# Mutating a minibinder against the flavin reductase RutF

The target is RutF, an NADH-FMN oxidoreductase of the flavin reductase (DIM6/NTAB) family from Nocardiopsis.

Target sequence: MSPSPTSPAAADAPALDPGRARDAFALVPSAVTVVTARGADGPAGCTASAVIPVSLRPPSLLVSLGEDSSTLSVLLAAGSFAVNVLTWEDRGLAHRFATGSAADRFAGLEVREVGGVPALPRCAALLVCEIREHRPCLDHVLVVGSVVRAEGGTAPATVLRERAHHPVPRRDDPV

Starting binder: SIVLKLKSKKKTKPIQIHVNIDVKGKKVEVKTSNKKQKVHFFVKSSGKLAVVLSFKGKIKITVKLSN

Here is the predicted structure of the unmutated complex.
């Protein structure tokens, strides 16, 4: 069998097709969250799946928000924000906070104040953060926050995979 | 340096002011005429500078580039 004629891998090999990349990204399970912040005219918030714990020294996390997000502008001005991990029961809020107008997003919700930051009434987990830094990254802004308060819920959480929501069962209580 | 002069009769919500300058590869300093005014900024993917603030009345924003 003669060696196949191979083009050397180009020094600038093309990036993976965006559609194929999107499908591959969808296989990575991610949290379903709403990022919230205190705006002058009321709370702001948007759905976010790009949330990553970073360090415990100090406790910190990172969120990635689109560079044109109005929630990003509010979050930066406020200097603090909360990550609200959605419960399975409240998974419908993910769509509402991704597509609804600012007024519609919070309509009918009894927003809590936790550490001076608005929070959803129920969360699988709530992480209240003070911003440490932000930096542009492509068409997004990475925001790093120190976690100054945390609350855990007992309800199952929501996970995103393959563009669908899945429940994450509660850990069994120790016997 | 670039100077922007803005005016608003009422306090704005936090908004992005887009400064049409190429800041790629340079250090950016942003100051306002009100030294107590908190301001944040970042470089958009377009190469434009976004300055985030909420203000009332007249404000002057000064952008300095250095390298």
């Amino acid at each position: 069998m003669s060696p196949s004629p191979t083009s050397p891998a180009a020094a600038d090999a093309p990036a993976l097709d965006p559609g194929r990349a999107r499908d591959a990204f969808a296989l990575v399970p991610s949290a379903v969250t709403v990022v919230t912040a205190r705006g002058a005219d009321g709370p702001a918030g948007c759905t976010a799946s790009a949330v990553i714990p970073v360090s415990l020294r100090p406790p910190s996390l990172l969120v990635s928000l689109g560079e044109d997000s109005s929630t990003l502008s509010v979050l930066l001005a406020a200097g603090s924000f909360a990550v609200n991990v959605l419960t399975w029961e409240d998974r419908g809020l993910a769509h509402r906070f991704a597509t609804g107008s600012a007024a519609d997003r919070f309509a009918g919700l009894e927003v809590r104040e936790v550490g001076g930051v608005p929070a959803l009434p129920r969360c699988a987990a709530l992480l209240v953060c003070e911003i440490r830094e932000h930096r542009p990254c492509l068409d997004h802004v990475l925001v790093v926050g120190s976690v100054v308060r945390a609350e855990g819920g007992t309800a199952p959480a929501t996970v995103l995979r393959e563009r669908a929501h899945h429940p994450v069962p509660r850990r069994d209580d120790p016997v | 340096s670039i100077v922007l002069k803005l005016k608003s009769k009422k306090k704005t919500k936090p908004i992005q002011i887009h400064v049409n300058i190429d800041v790629k590869g340079k250090k950016v300093e942003v100051k306002t005429s009100n030294k107590k005014q908190k301001v944040h900024f970042f470089v958009k993917s377009s190469g434009k500078l976004a300055v985030v603030l909420s203000f009332k009345g007249k404000i002057k924003i000064t952008v300095k580039l250095s390298n």

All structures and binding effects below were predicted computationally, and none were measured.

## V43->S

Binder V43, in strand 4, only grazed the target's P136. Here V43->S raised predicted binding, and the variant became the parent sequence. Serine made the same marginal contact, so the interface did not explain the gain.

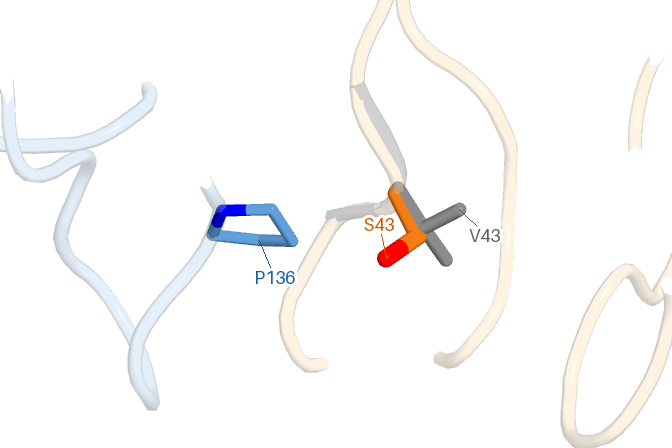
V43->S near target P136, with the old side chain in gray, the new one in orange and the target in blue. In every panel, a dashed line is a polar contact in that particular model; the description keeps to bonds found in a majority of the models.

## F42->Y

Binder F42, also in strand 4, rested against target E67, L72, L76 and V141. Under F42->Y, modelled binding was essentially unaffected, so F42 stayed. Tyrosine kept those contacts, reached H134 and P136, and hydrogen bonded to the E67 backbone. Burying a hydroxyl costs it its water, which may have offset the new bond.

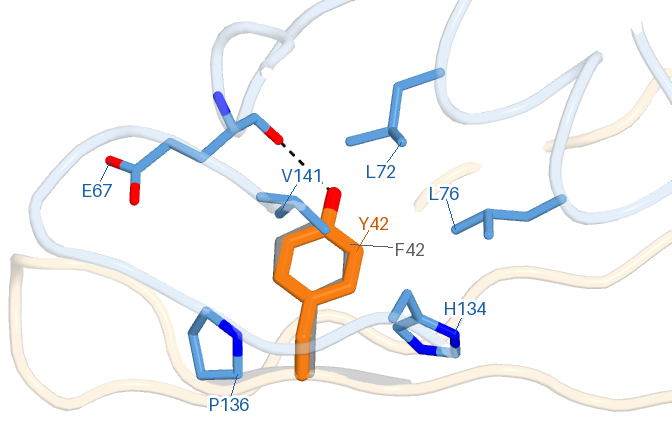
F42->Y among target E67, L72, L76, H134, P136 and V141.

## F42->L

This mutation put a smaller, branched side chain in the same largely hydrophobic patch. Per the model, F42->L probably lowered affinity, and it was dropped. Leucine touched only target L76. Binder K44 gained a hydrogen bond to the E67 backbone, but binder F41 lost its backbone bond to target H134. Leucine seemed too short to span the patch.

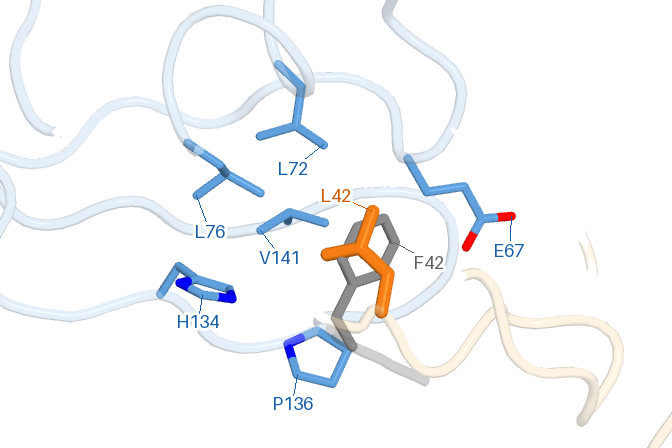
F42->L among target E67, L72, L76, H134, P136 and V141.

## K44->N/S45->Y

Binder K44 lay against target E67 and formed a salt bridge with D68. In the following loop, S45 hydrogen bonded to E67 through both backbone and side chain and touched target D139. Given K44->N/S45->Y, the binder was predicted to bind about as before, and the parent sequence was unchanged.

N44 lost the salt bridge and only brushed E67. Y45 lost the side-chain bond, but kept the backbone bond and leaned on target L138 and D139. Added packing may have balanced the lost polar contacts.

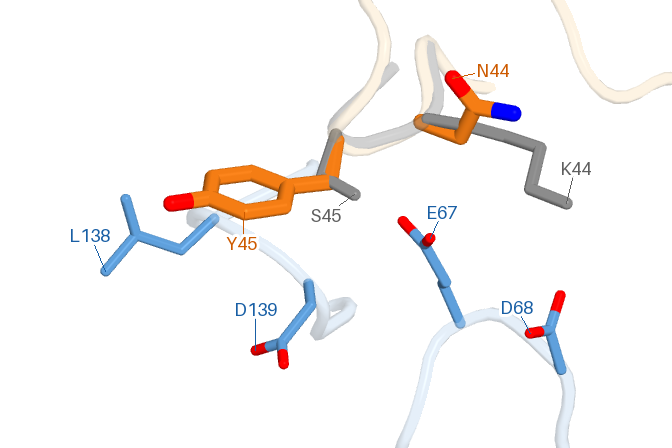
K44->N/S45->Y beside target E67, D68, L138 and D139.

## F42->M

Methionine replaced the binder ring that lay across target L72, L76 and V141. Here F42->M sharply lowered predicted binding and was discarded. The model could not place the binder reliably, leaving no contacts to interpret. Methionine is hydrophobic, but its flexible chain was plausibly a poor substitute for a flat, rigid ring.

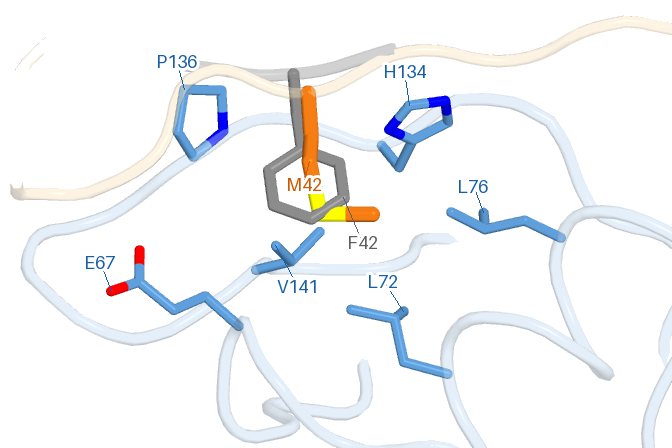
F42->M with target E67, L72, L76, H134, P136 and V141.

## P14->A

Binder P14 sat in a loop against S73, V74 and A77 of a target helix. Under P14->A, computed binding was better, and this became the parent sequence. Alanine retained S73 and V74 while letting go of A77, and binder H40 now touched target H134. A smaller residue, free of proline's backbone constraint, may have let the binder settle more comfortably.

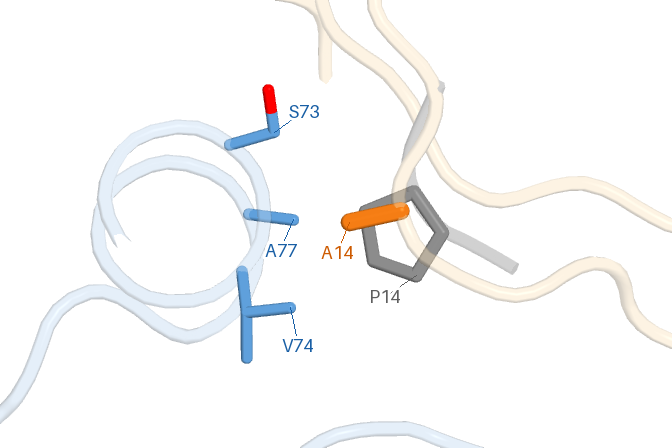
P14->A facing target S73, V74 and A77.

## I59->L

Binder I59, in strand 6, had no consistent contact with the target. Per the model, I59->L probably did not alter affinity, and I59 was retained. Leucine also stayed off the interface, so little change was unsurprising. A salt bridge appeared between binder K13 and target D41 without evident benefit.

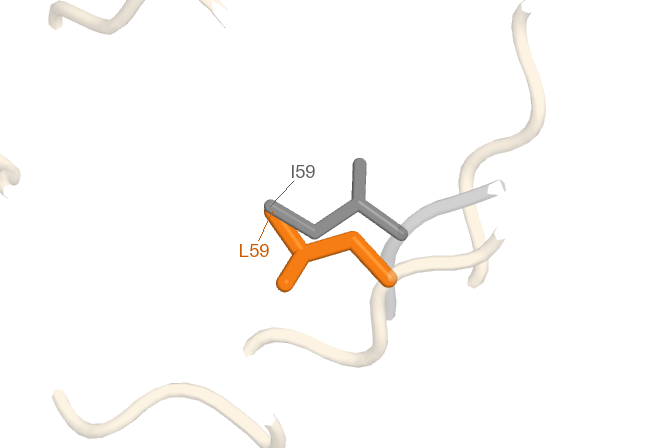
I59->L, with no target residue close enough to draw.

## A14->L

Binder A14 touched target S73 and V74 with only a methyl group for a side chain. Given A14->L, the binder was expected to bind far worse, so alanine stayed.

Leucine kept both contacts and reached A77. Elsewhere, binder H40 traded target H134 for A77, and binder V52 lost touch with target L76. The extra bulk probably pushed the binder out of its preferred position against the helix.

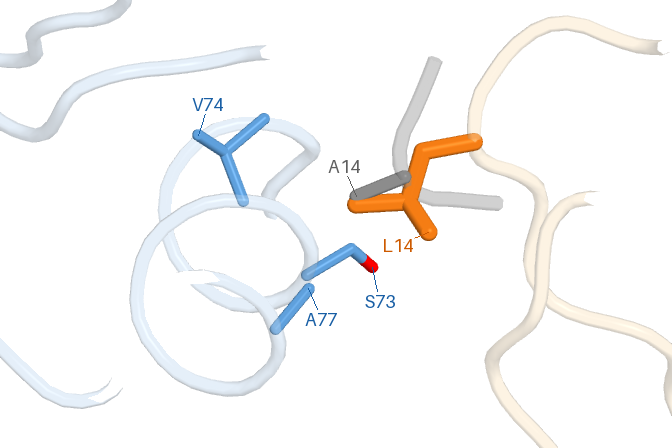
A14->L facing target S73, V74 and A77.

## F42->M with A14 in place

Methionine was tried again, now in the parent sequence carrying A14, where F42 still contacted target E67, L72, L76 and V141. Here too, F42->M cut predicted binding steeply and was rejected. This time the binder could be placed, and M42 touched only L72. That supported the idea that hydrophobicity without the ring's shape was insufficient.

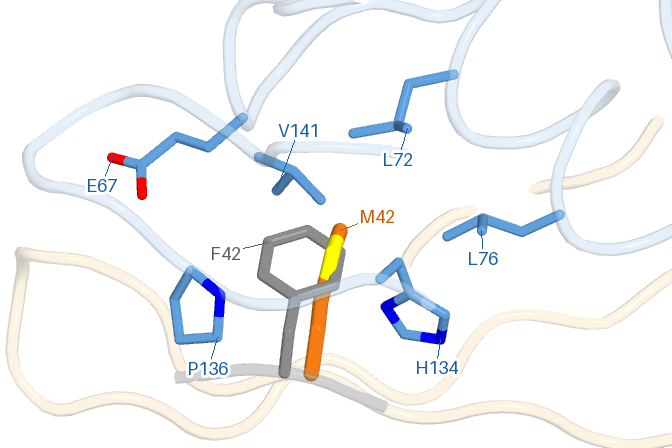
F42->M among target E67, L72, L76, H134, P136 and V141.

## K13->D/K44->L

Binder K13, a loop residue, just skimmed target D41, while K44 lay against E67 and paired with D68. Under K13->D/K44->L, modelled binding was better, and both mutations entered the parent sequence.

D13 nestled against target G39 and A40 and hydrogen bonded to the A40 backbone. L44 kept the E67 contact without the salt bridge. Binder F42 gained target H134 as binder H40 lost it, and binder V52 lost target L76. Short aspartate side chains readily accept bonds from backbone amides, which may have helped, but this variant could not separate the two mutations.

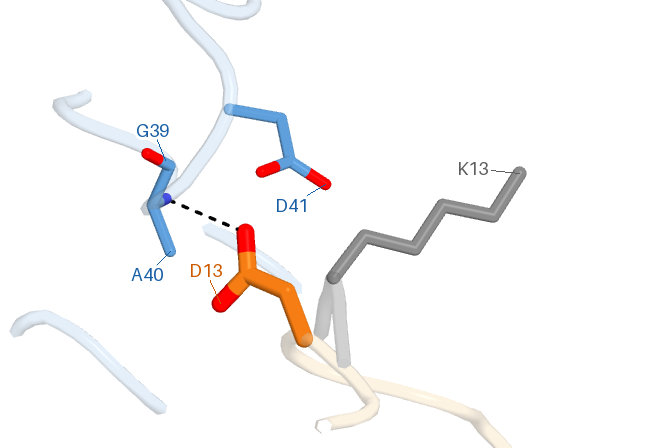
K13->D beside target G39, A40 and D41.

## F42->Y with D13 and L44 in place

Binder F42 now touched target H134 as well as E67, L72, L76 and V141. Per the model, F42->Y probably left affinity unchanged, and phenylalanine stayed. Tyrosine covered the same residues and again bonded to the E67 backbone. The ring, rather than the hydroxyl, appeared to be what mattered.

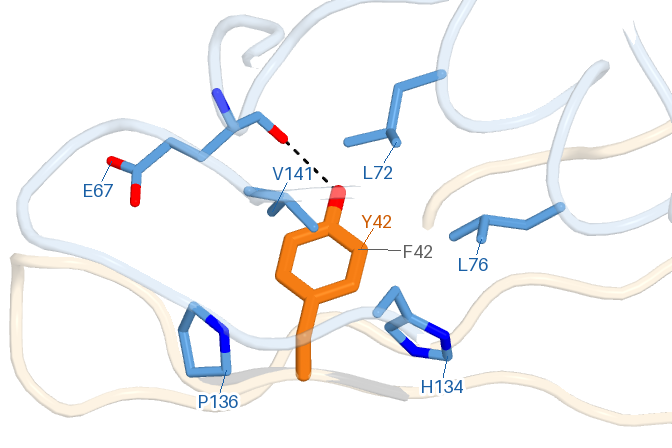
F42->Y among target E67, L72, L76, H134, P136 and V141.

## K11->F

Binder K11 was a loop residue with no lasting target contact. Given K11->F, the binder was predicted to bind better, and the mutation joined the parent sequence.

F11 settled against target A40. Binder D13 lost its G39 contact, while binder F42 extended to target P136. Covering the exposed A40 methyl with a ring probably added hydrophobic contact at the edge of the interface.

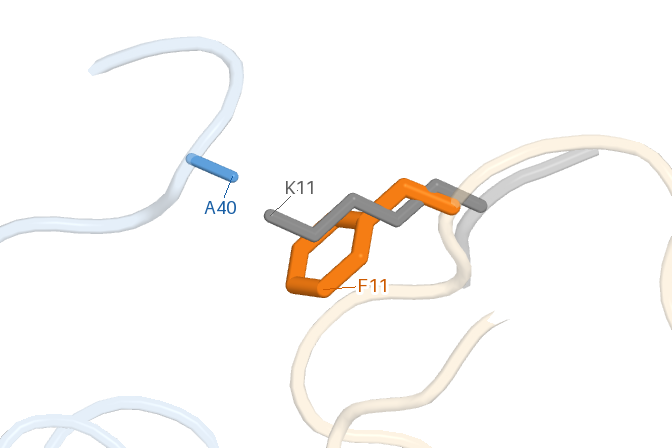
K11->F next to target A40.

## D13->K

Binder D13 touched target A40 and hydrogen bonded to its backbone. Here D13->K greatly lowered predicted binding, so aspartate stayed.

Lysine touched A40 and D41 and formed a salt bridge with D41, but the backbone bond vanished and binder F11 came away from A40. An exposed salt bridge was apparently poor compensation for the close fit of this loop. With L44 unchanged, this showed that D13 mattered in its own right, at least alongside F11.

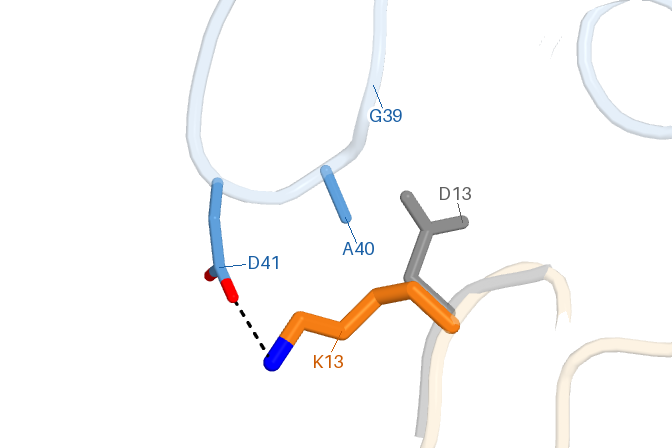
D13->K beside target G39, A40 and D41.

## A14->N

Asparagine replaced the binder's alanine facing target S73 and V74. Under A14->N, computed binding was much worse, and the variant was dropped. No trustworthy bound arrangement emerged, so the cause could not be read from contacts. Together with proline and leucine, it suggested little room for anything larger than alanine.

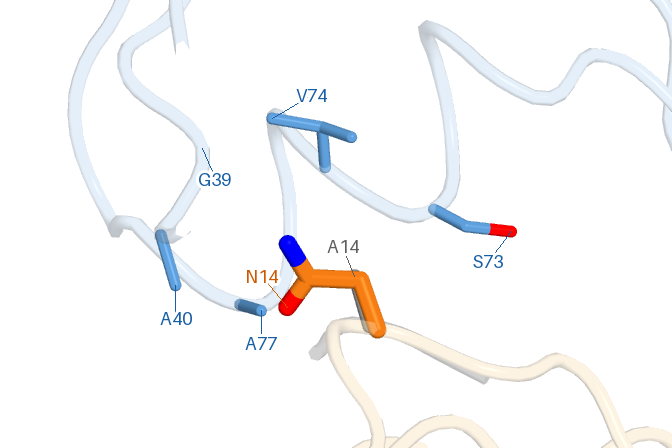
A14->N with target G39, A40, S73, V74 and A77.

## D13->K/A14->P

This variant restored two of the binder's starting residues, replacing D13 at target A40 and A14 at S73 and V74. Per the model, D13->K/A14->P probably lowered affinity by a large margin, and it was not kept.

K13 only grazed target D41, and P14 regained A77. Binder F11 lost target A40, binder Q16 lost its hydrogen bond to S73, and binder F42 lost P136. Lysine and proline had each fared worse in single comparisons, so both may have contributed.

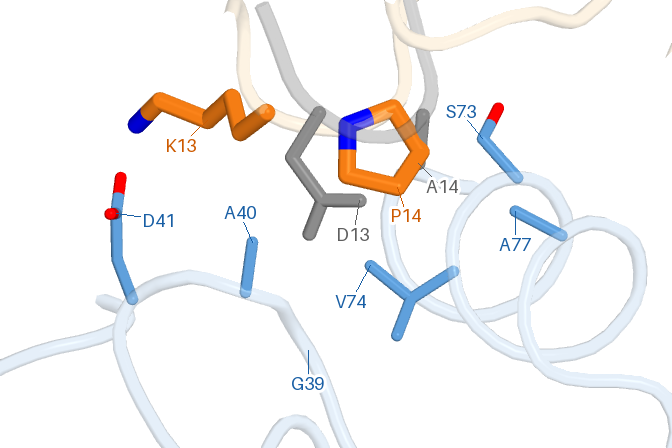
D13->K/A14->P with target G39, A40, D41, S73, V74 and A77.

## Q16->R/F42->Y

Binder Q16, in strand 2, hydrogen bonded to target S73 and the E67 backbone, while F42 filled its patch out to H134 and P136. Given Q16->R/F42->Y, the binder was expected to bind no differently, so neither mutation was carried forward.

R16 kept the S73 bond, exchanged the E67 backbone for those of D68 and S69, and formed a salt bridge with D68. Y42 kept the ring contacts and bonded to the E67 backbone. Since tyrosine alone had been neutral, arginine was probably an even trade too.

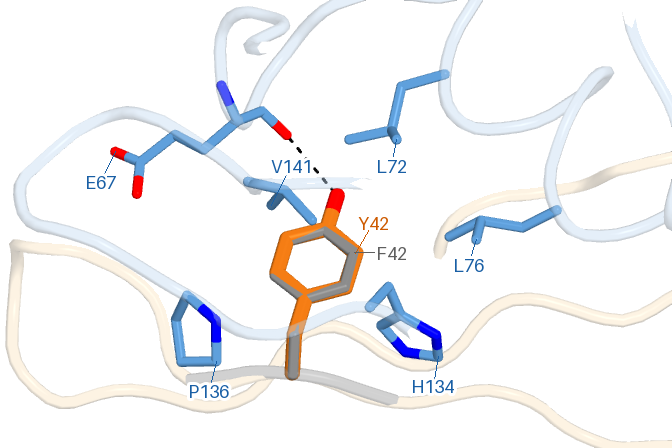
F42->Y among target E67, L72, L76, H134, P136 and V141.

## F42->D

Aspartate replaced the binder ring contacting target E67, L72, L76, H134, P136 and V141. Here F42->D drastically lowered predicted binding and was discarded. The model found no dependable placement for the binder. A short, charged side chain would likely leave the hydrophobic patch unfilled and could repel E67.

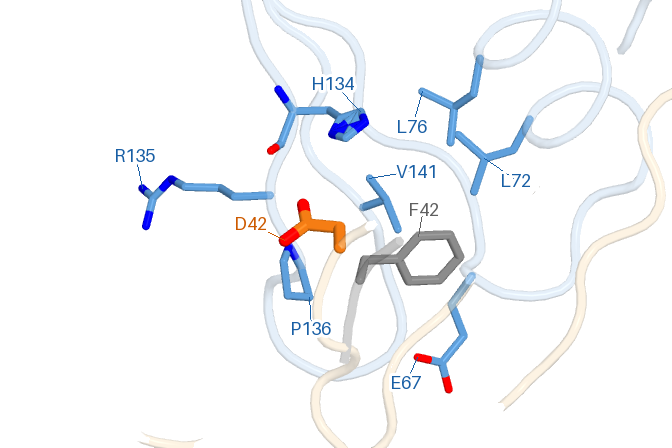
F42->D with target E67, L72, L76, H134, R135, P136 and V141.

## The resulting binder

The best design carried K11->F/K13->D/P14->A/V43->S/K44->L. It was predicted to bind far better than the starting binder, with a confidently modelled interface.

Final binder: SIVLKLKSKKFTDAIQIHVNIDVKGKKVEVKTSNKKQKVHFFSLSSGKLAVVLSFKGKIKITVKLSN

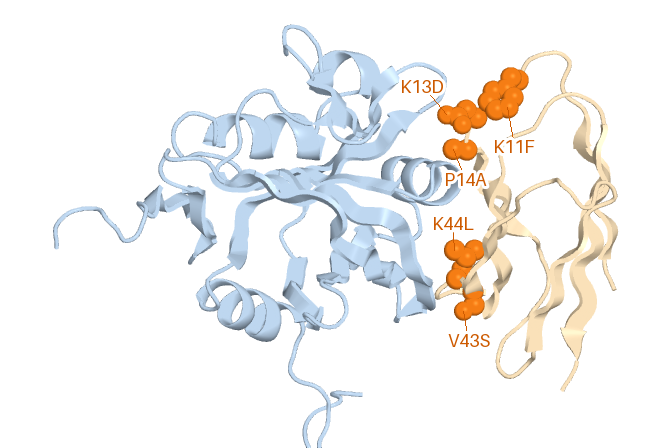
The final complex, with the target in pale blue, the binder in pale orange and the mutated side chains as orange spheres.

## What this target wants from a binder

The predictions favored an aromatic ring at binder position 42, spanning the target patch around L72, L76 and V141. Phenylalanine and tyrosine served equally, while leucine, methionine and aspartate fared worse. They also favored F11 and D13 around target A40, and a small alanine at position 14 against S73 and V74. Lysine at 13 and proline, leucine or asparagine at 14 were best avoided.

Hydrogen bonds surrounded these contacts, from binder Q16 to target E67 and S73, H40 to the L76 backbone, the F41 backbone to H134, and S45 to E67. Binder V52 also rested on target S73. Positions 16, 44 and 45 tolerated substitutions in paired mutations, and serine was favored over valine at 43 for no visible reason. Salt bridges to target D41 or D68 brought no clear predicted benefit, so the models favored a close fit over added charge pairs.